# Editing a minibinder against ubiquitin-conjugating enzyme E2 W

A leucine sits on a helix among small, polar serines, close to a run of three prolines. It marks the middle of our site on the target, a eukaryotic protein annotated as probable ubiquitin-conjugating enzyme E2 W. Our starting point is a 64-residue minibinder that lays two helices against this surface.

Target sequence: MTSRYAKRLQKELLDLKTNPPPCISITEGDNLDKWVIAVDGTEGSIYQGEHFKLQFKFSSGYPLDSPEVIFIGTPPIHPHIYSNGHICLSILYDNWSPALTVSSVCLSILSMLSGCTEKIRPTDDSKYVSRVLNKSPKEVRWMFHDDTV

Starting binder: SPSPKAKLLSLFLTFAYFLLKQMAKNNTKALRKQYRKVIKKAMKVGGLSEKEVKKLIRKKFGIR

Backbone model:
Amino acid sequence: MTSRYAKRLQKELLDLKTNPPPCISITEGDNLDKWVIAVDGTEGSIYQGEHFKLQFKFSSGYPLDSPEVIFIGTPPIHPHIYSNGHICLSILYDNWSPALTVSSVCLSILSMLSGCTEKIRPTDDSKYVSRVLNKSPKEVRWMFHDDTV
Amino acid sequence: SPSPKAKLLSLFLTFAYFLLKQMAKNNTKALRKQYRKVIKKAMKVGGLSEKEVKKLIRKKFGIR
């Protein structure tokens, strides 16, 4: 059974397969509700040679509702990426727009990684992970600074 | 081979071009904001002005 926005997701899946952003490739996309996307650390960045996986989960409200986007497996060590894979990036929450796509979100995440110069976790990583447990990052009240992505 | 910074600059120019193509299809405030952030990163990595970054994008991707 296809989601309410199946036509939009089918188009995005095709575009992602045929014209992916650099260092981005979809690895699991047969399920219209959940996609897995490989993200390769860019040449010249501190993540060069590293490989990450993003999981996108879509609700029936997509694209009006933002996708749930987390790193699965081993998340990059980054000041805005928590050890549970949650991502402090405003377009995933307060600044989501239906005009954004999976491709443009992946590009924003890759841009955030590529511009990073220091491999550290958020200072509140342990506290955050303990507090949220298994809750979606979309249930979190995020604070964003102007200089984040 | 190119230096790490030259590789990063080239990549941010490619990111910016990817966003320009998406904006040509649907020129929204959200996409323009993403584009500006990528331009700022290219400026920082390259030690370049916004005008110089945009000129490099046009040169690299053959646009006017």
């Amino acid at each position: 059974m296809t989601s309410r926005y199946a036509k939009r997701l089918q188009k995005e899946l095709l575009d992602l397969k045929t014209n992916p952003p650099p260092c981005i490739s979809i690895t699991e996309g047969d399920n219209l509700d959940k996609w897995v996307i490989a993200v390769d650390g860019t040449e010249g960045s501190i993540y060069q040679g590293e490989h990450f996986k993003l999981q996108f989960k879509f609700s029936s409200g997509y694209p009006l509702d933002s996708p749930e986007v987390i790193f699965i497996g081993t998340p990059p060590i980054h000041p805005h990426i928590y050890s549970n894979g949650h991502i402090c990036l405003s377009i995933l929450y307060d600044n989501w727009s239906p005009a954004l796509t999976v491709s443009s979100v992946c590009l924003s995440i890759l841009s955030m990684l590529s511009g990073c110069t220091e491999k550290i976790r958020p200072t509140d990583d342990s506290k955050y992970v303990s507090r949220v447990l298994n809750k979606s990052p979309k249930e979190v009240r995020w604070m964003f600074h102007d200089d984040t992505v | 081979s190119p230096s790490p910074k030259a590789k990063l600059l080239s990549l941010f120019l490619t990111f910016a071009y990817f966003l320009l193509k998406q904006m040509a299809k649907n020129n929204t405030k959200a996409l323009r904001k993403q584009y500006r952030k990528v331009i700022k990163k290219a400026m920082k990595v390259g030690g370049l002005s916004e005008k110089e970054v945009k000129k490099l994008i046009r040169k690299k991707f053959g646009i006017r």

All structures and binding effects here are computed rather than measured, so they may be mistaken.

That central leucine is the target's L107. The binder's first helix runs across it, reaching the target's prolines, P20 to P22, and its T42 to S45 loop. The binder's second helix meets the target's L100, S108, S111 and tail. Each mutant is made from the working design, meaning the best one so far, and compared with it.

## Q22H

Q: What happens when histidine replaces Q22 in the binder's first helix?

A: The substitution is predicted to be neutral. Glutamine only grazes the target's T101, S103 and S104, and histidine just brushes S103. Neither settles against the surface, which may be why the swap matters little. The working design keeps Q22.

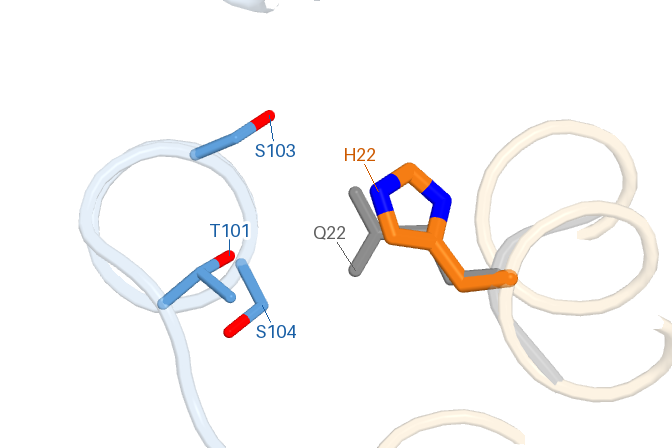
Q22H near the target's T101, S103 and S104, with the old side chain in gray, the new one in orange and target residues in blue. The close-ups each come from a single predicted structure, whose polar contacts are dashed; the description keeps to bonds found in a majority of the models.

## F12A

Q: How does the binder fare with alanine in place of F12?

A: This mutant underperforms in silico. The phenylalanine lies against the target's S111 and S114, whose small side chains leave room for a broad ring. Alanine probably cannot cover that patch, though the model gives no reliable placement for the mutant. F12 stays.

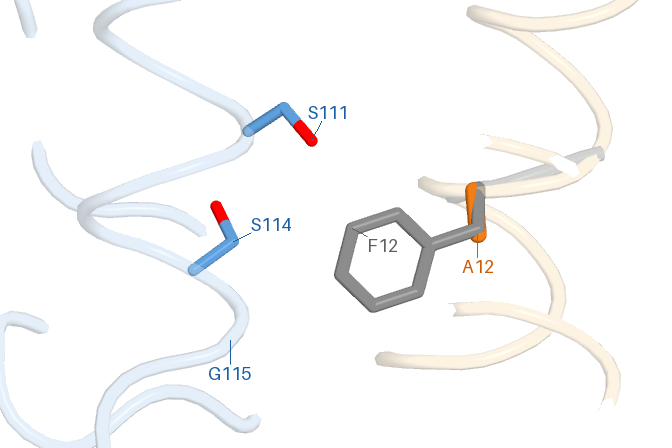
F12A laid onto the earlier design's pose, beside the target's S111, S114 and G115.

## Q22Y

Q: What does tyrosine do at binder position 22?

A: The modelled interface improves greatly. Where glutamine skimmed the surface, tyrosine rests against the target's S103, S104 and L107. Histidine made no difference, so the benefit plausibly comes from the larger ring and longer reach.

Other contacts shift too: the binder's F18 trades the target's S103 for P22, and the binder's K7 loses its salt bridge to the target's E43. Q22Y enters the working design.

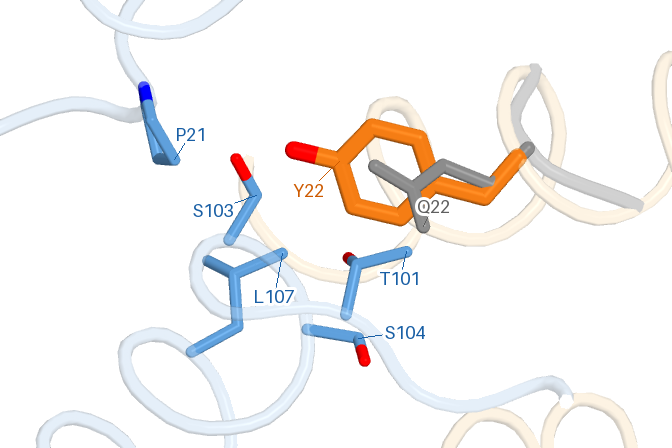
Q22Y with the target's P21, T101, S103, S104 and L107.

## Q34E

Q: What follows from turning Q34, in the binder's second helix, into glutamate?

A: The change is expected to help. Glutamine touches the target's S104 and hydrogen-bonds to its backbone and to S108. Glutamate keeps the S108 bond, gives up S104 and leans against the target's I91.

Elsewhere, the salt bridge from binder K7 to target E43 returns. A carboxylate is a good acceptor for a serine hydroxyl, but the contacts don't establish which change matters. Q34E is carried forward.

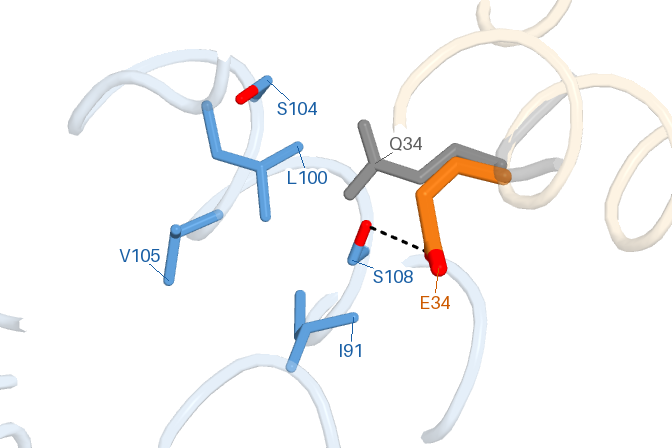
Q34E with the target's I91, L100, S104, V105 and S108.

## F12A and F18V

Q: What if the binder takes F12A and F18V together?

A: The mutant is much less likely to bind, by the model. F12 had covered the target's S111 and S114, while F18 lay across P20, P21, P22 and L107. Aromatic rings stack well on proline, and valine offers far less surface. With no dependable pose and no test of F18V alone, its share of the loss is uncertain. Both phenylalanines remain.

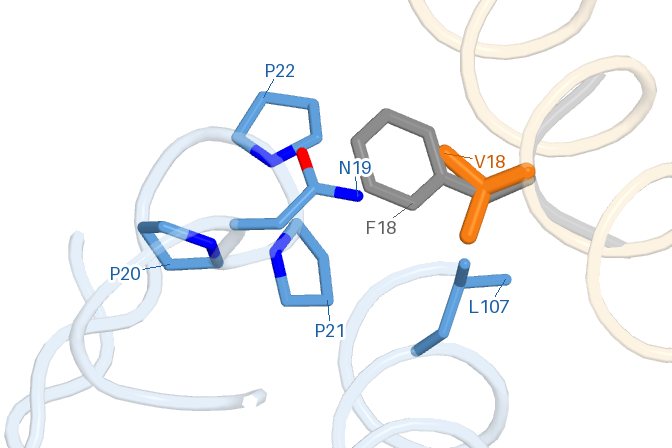
F18V laid onto the earlier design's pose, with the target's N19, P20, P21, P22 and L107.

## L8N

Q: How does asparagine compare with L8, early in the binder's first helix?

A: It underperforms badly in silico. Leucine sits against the target's G44. Asparagine keeps that contact and adds a hydrogen bond to the backbone of the target's S114. One possible explanation is that the bond does not repay the cost of stripping water from an amide. The working design retains leucine.

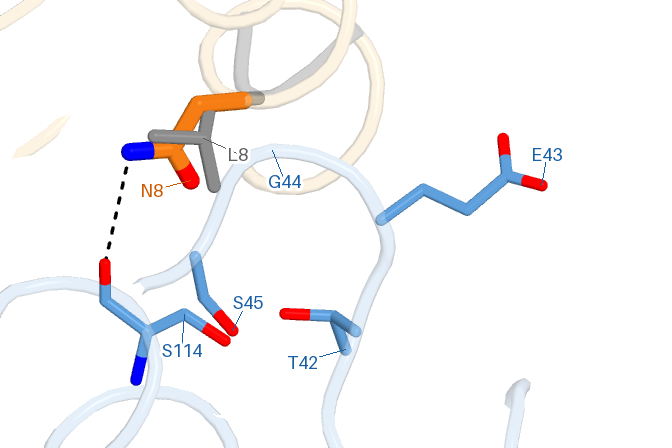
L8N beside the target's T42, E43, G44, S45 and S114.

## K41I

Q: What is the effect of isoleucine at K41, in the binder's second helix?

A: The modelled interface deteriorates sharply. Lysine lies along the target's S111 and hydrogen-bonds to it. Isoleucine is shorter, has no side-chain donor and makes only glancing contact with the target's S111 and G115. The position seems to need reach and a polar tip, so K41I is dropped.

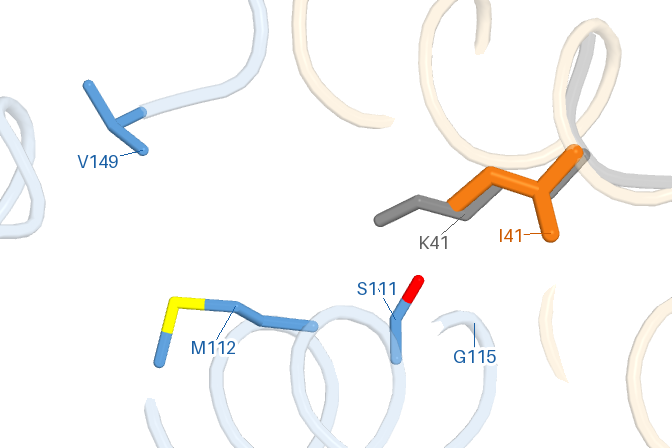
K41I with the target's S111, M112, G115 and V149.

## F15N

Q: What happens when the binder's F15 becomes asparagine?

A: F15N is predicted to be strongly deleterious. The ring occupies the middle of the site, touching the target's P22, L107, L110 and S111. A small amide would probably suit this largely nonpolar patch poorly, although the model cannot place the mutant with confidence. F15 is kept.

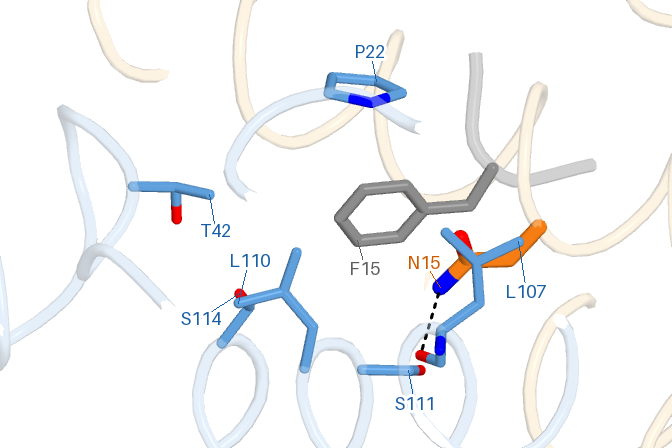
F15N among the target's P22, T42, L107, L110, S111 and S114.

## F12H and K37F

Q: How does the binder respond to F12H combined with K37F?

A: The pair is expected to hurt a great deal. F12H puts a smaller, more polar ring at the position facing the target's S111 and S114. K37F replaces a flexible lysine that rested on the target's V149. No trustworthy pose emerges, and either substitution could be responsible. Neither is adopted.

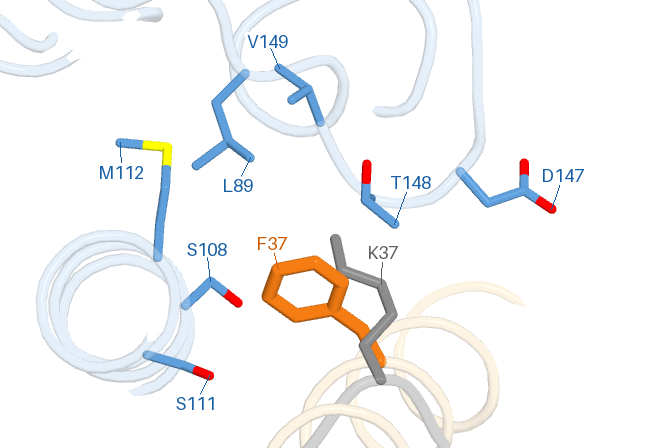
K37F with the target's L89, S108, S111, M112, D147, T148 and V149.

## L31E

Q: What does glutamate do in place of L31, in the binder's second helix?

A: By the model, binding becomes far less likely. L31 nestles against the target's L100, a simple hydrophobic pairing. The mutant's position on the target is unresolved, but pressing a charge against leucine would probably be costly. L31 stays in the working design.

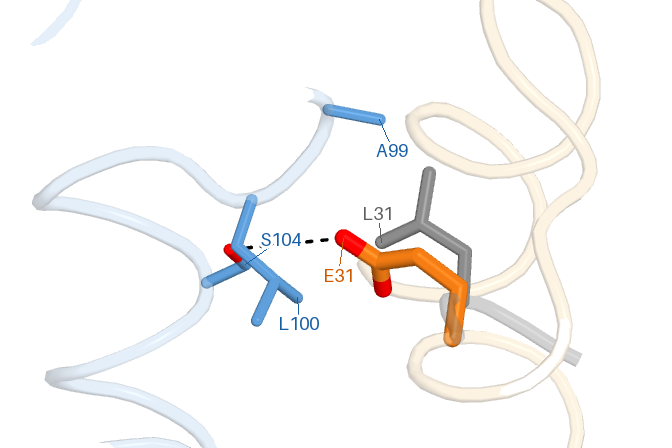
L31E near the target's A99, L100 and S104.

## F12A and F15I

Q: What comes of pairing F12A with F15I in the binder?

A: This mutant falls far short of the working design in silico. The two rings had covered a continuous stretch of the target, from P22 and L107 to L110, S111 and S114. Isoleucine is still hydrophobic but lacks a ring's flat face. Lost coverage is a reasonable guess, though there is no reliable pose and F15I is not tested separately. Both substitutions are discarded.

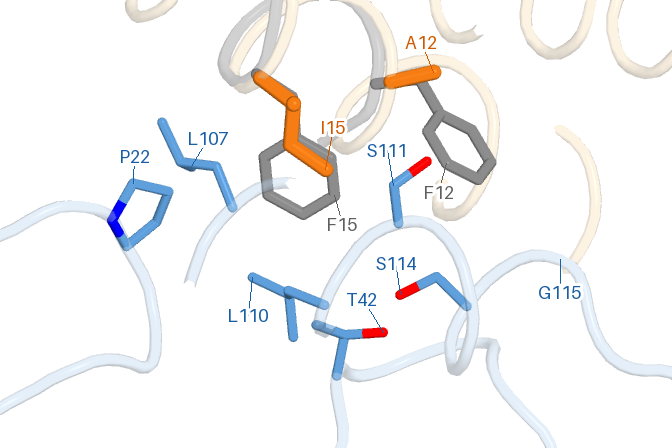
F15I and F12A with the target's P22, T42, L107, L110, S111, S114 and G115.

## F12T

Q: How does threonine fare at binder position 12?

A: The predicted effect is severely deleterious. The binder adopts a different pose, in which threonine has no consistent contact with the target. As with alanine, the result suggests that the phenylalanine over the target's S111 and S114 helps seat the helix. The working design is unchanged.

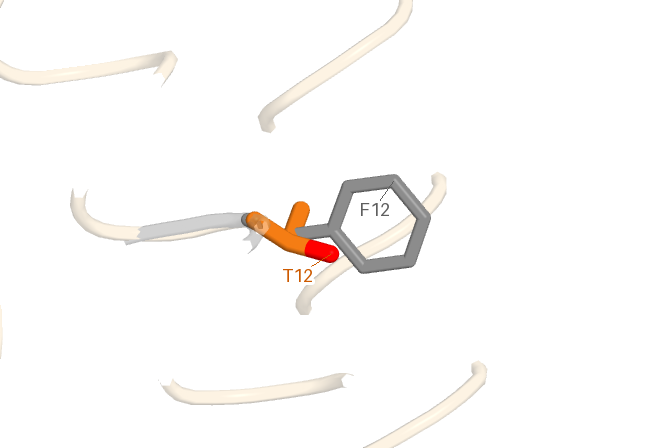
F12T with the old binder laid onto the new pose, where no target residue is close enough to be drawn.

## T28Y

Q: What if T28, in the loop between the binder's helices, becomes tyrosine?

A: T28Y is expected to hurt. Threonine touches the target's A99, whereas the larger tyrosine finds no lasting partner. The binder's K25 also comes close to the target's K11, bringing two positive charges together. Either effect could contribute, and threonine stays.

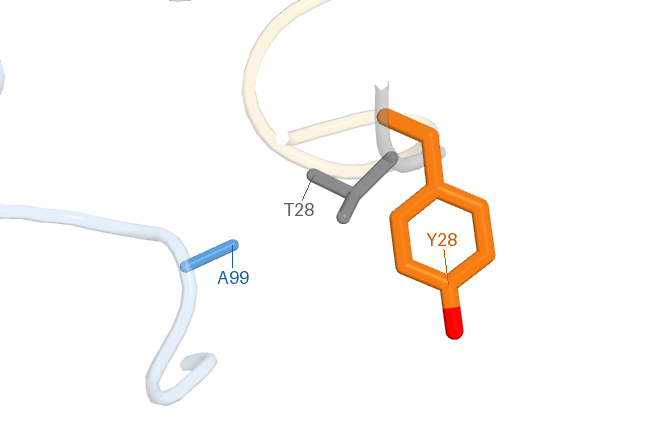
T28Y beside the target's A99.

## L8Q

Q: What does glutamine do at binder position 8?

A: The modelled interface deteriorates, though less than with asparagine. Glutamine keeps leucine's contact with the target's G44 and also bonds to the S114 backbone. Meanwhile, the binder's K7 loses its salt bridge to target E43, and its K41 loses the hydrogen bond to target S111. Both amides add a bond yet fare worse, suggesting a preference for a nonpolar side chain. L8 remains.

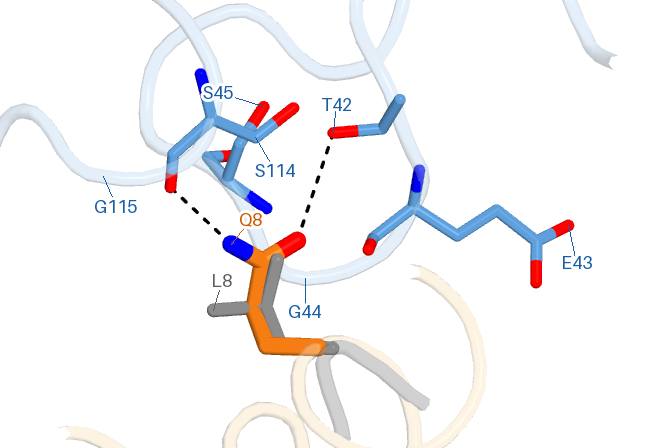
L8Q with the target's T42, E43, G44, S45, S114 and G115.

## K21V and N26E

Q: How do K21V and N26E affect the binder together?

A: The double mutant is less likely to bind, according to the model. K21, in the first helix, had grazed the target's N19, and valine makes no stable contact. In the loop, E26 sits more firmly against the target's A99 than asparagine did. These small shifts don't explain the decline, and the pair is set aside.

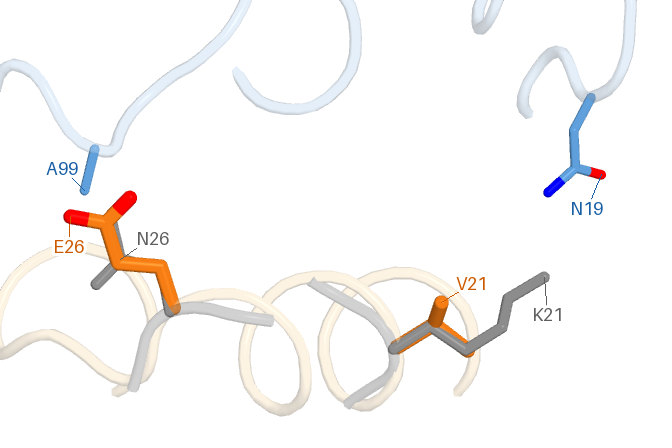
N26E and K21V with the target's N19 and A99.

## L11T and K41R

Q: What is the result of making L11T and K41R in the binder?

A: This mutant outperforms the working design in silico. Threonine keeps leucine's contact with the target's T42. Arginine preserves lysine's contact and hydrogen bond with the target's S111, while also reaching M112 and bonding to the backbone of T148.

The binder's K37 gains contact with the target's T148, and the salt bridge from binder K7 to target E43 disappears. Arginine's length and extra donors offer an appealing explanation, but neither substitution is tested alone. Both are carried forward.

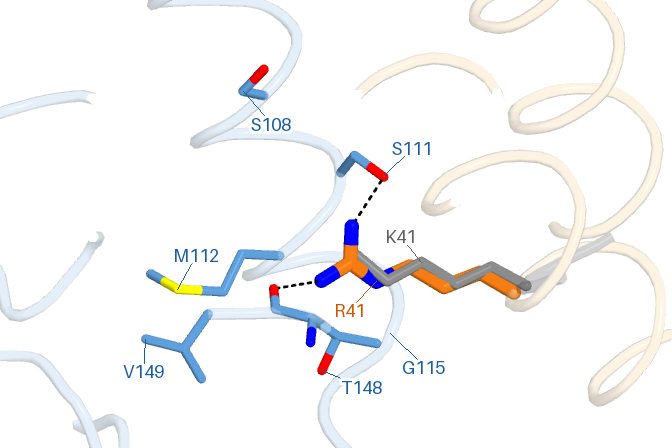
K41R with the target's S108, S111, M112, G115, T148 and V149.

## L19A

Q: What happens when L19, in the binder's first helix, is trimmed to alanine?

A: The change is predicted to be neutral. Leucine presses against the target's L107, which alanine hardly reaches. However, the binder's Y22 picks up contact with L107, and its F12 with the target's G115, perhaps compensating. The working design keeps L19.

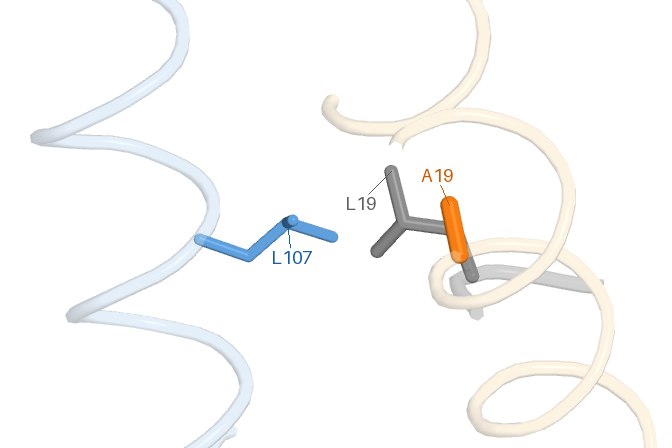
L19A beside the target's L107.

## The final design

The best design carries L11T, Q22Y, Q34E and K41R. It far outperforms the starting binder in silico, and the model is confident in its interface.

Final binder: SPSPKAKLLSTFLTFAYFLLKYMAKNNTKALRKEYRKVIKRAMKVGGLSEKEVKKLIRKKFGIR

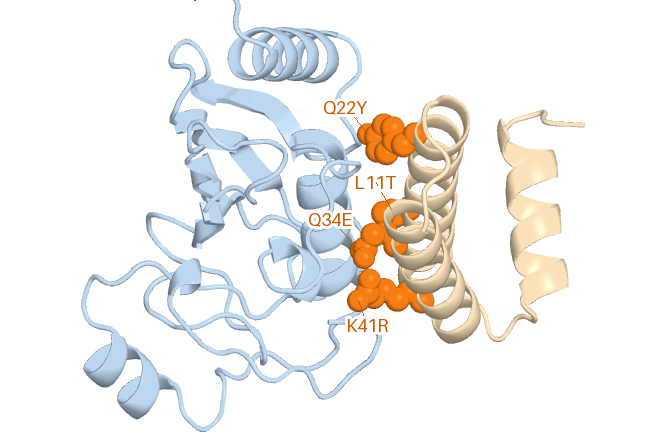
The whole final complex, with the target in pale blue, the binder in pale orange and the side chains that differ from the start as orange spheres.

## What this target wants from a binder

The predictions favor large aromatic side chains along the binder's first helix. F12 covers the target's S111 and S114, F15 meets L107 and L110, and Y22 rests on S104. F18 spans the target's prolines, though its value is never tested alone. Leucine is preferred to the polar alternatives tried at binder position 8, by the target's G44, and at position 31, by L100. Position 19 tolerates alanine.

On the second helix, the model favors polar side chains that reach the target's serines: glutamate at 34 for S108, and a long hydrogen-bond donor, lysine or arginine, at 41 for S111.

The predictions argue against shrinking F12 or F15, putting amides at 8, a charge at 31, isoleucine at 41 or tyrosine at 28. An added hydrogen bond is no guarantee of better predicted binding, especially when it costs a hydrophobic side chain.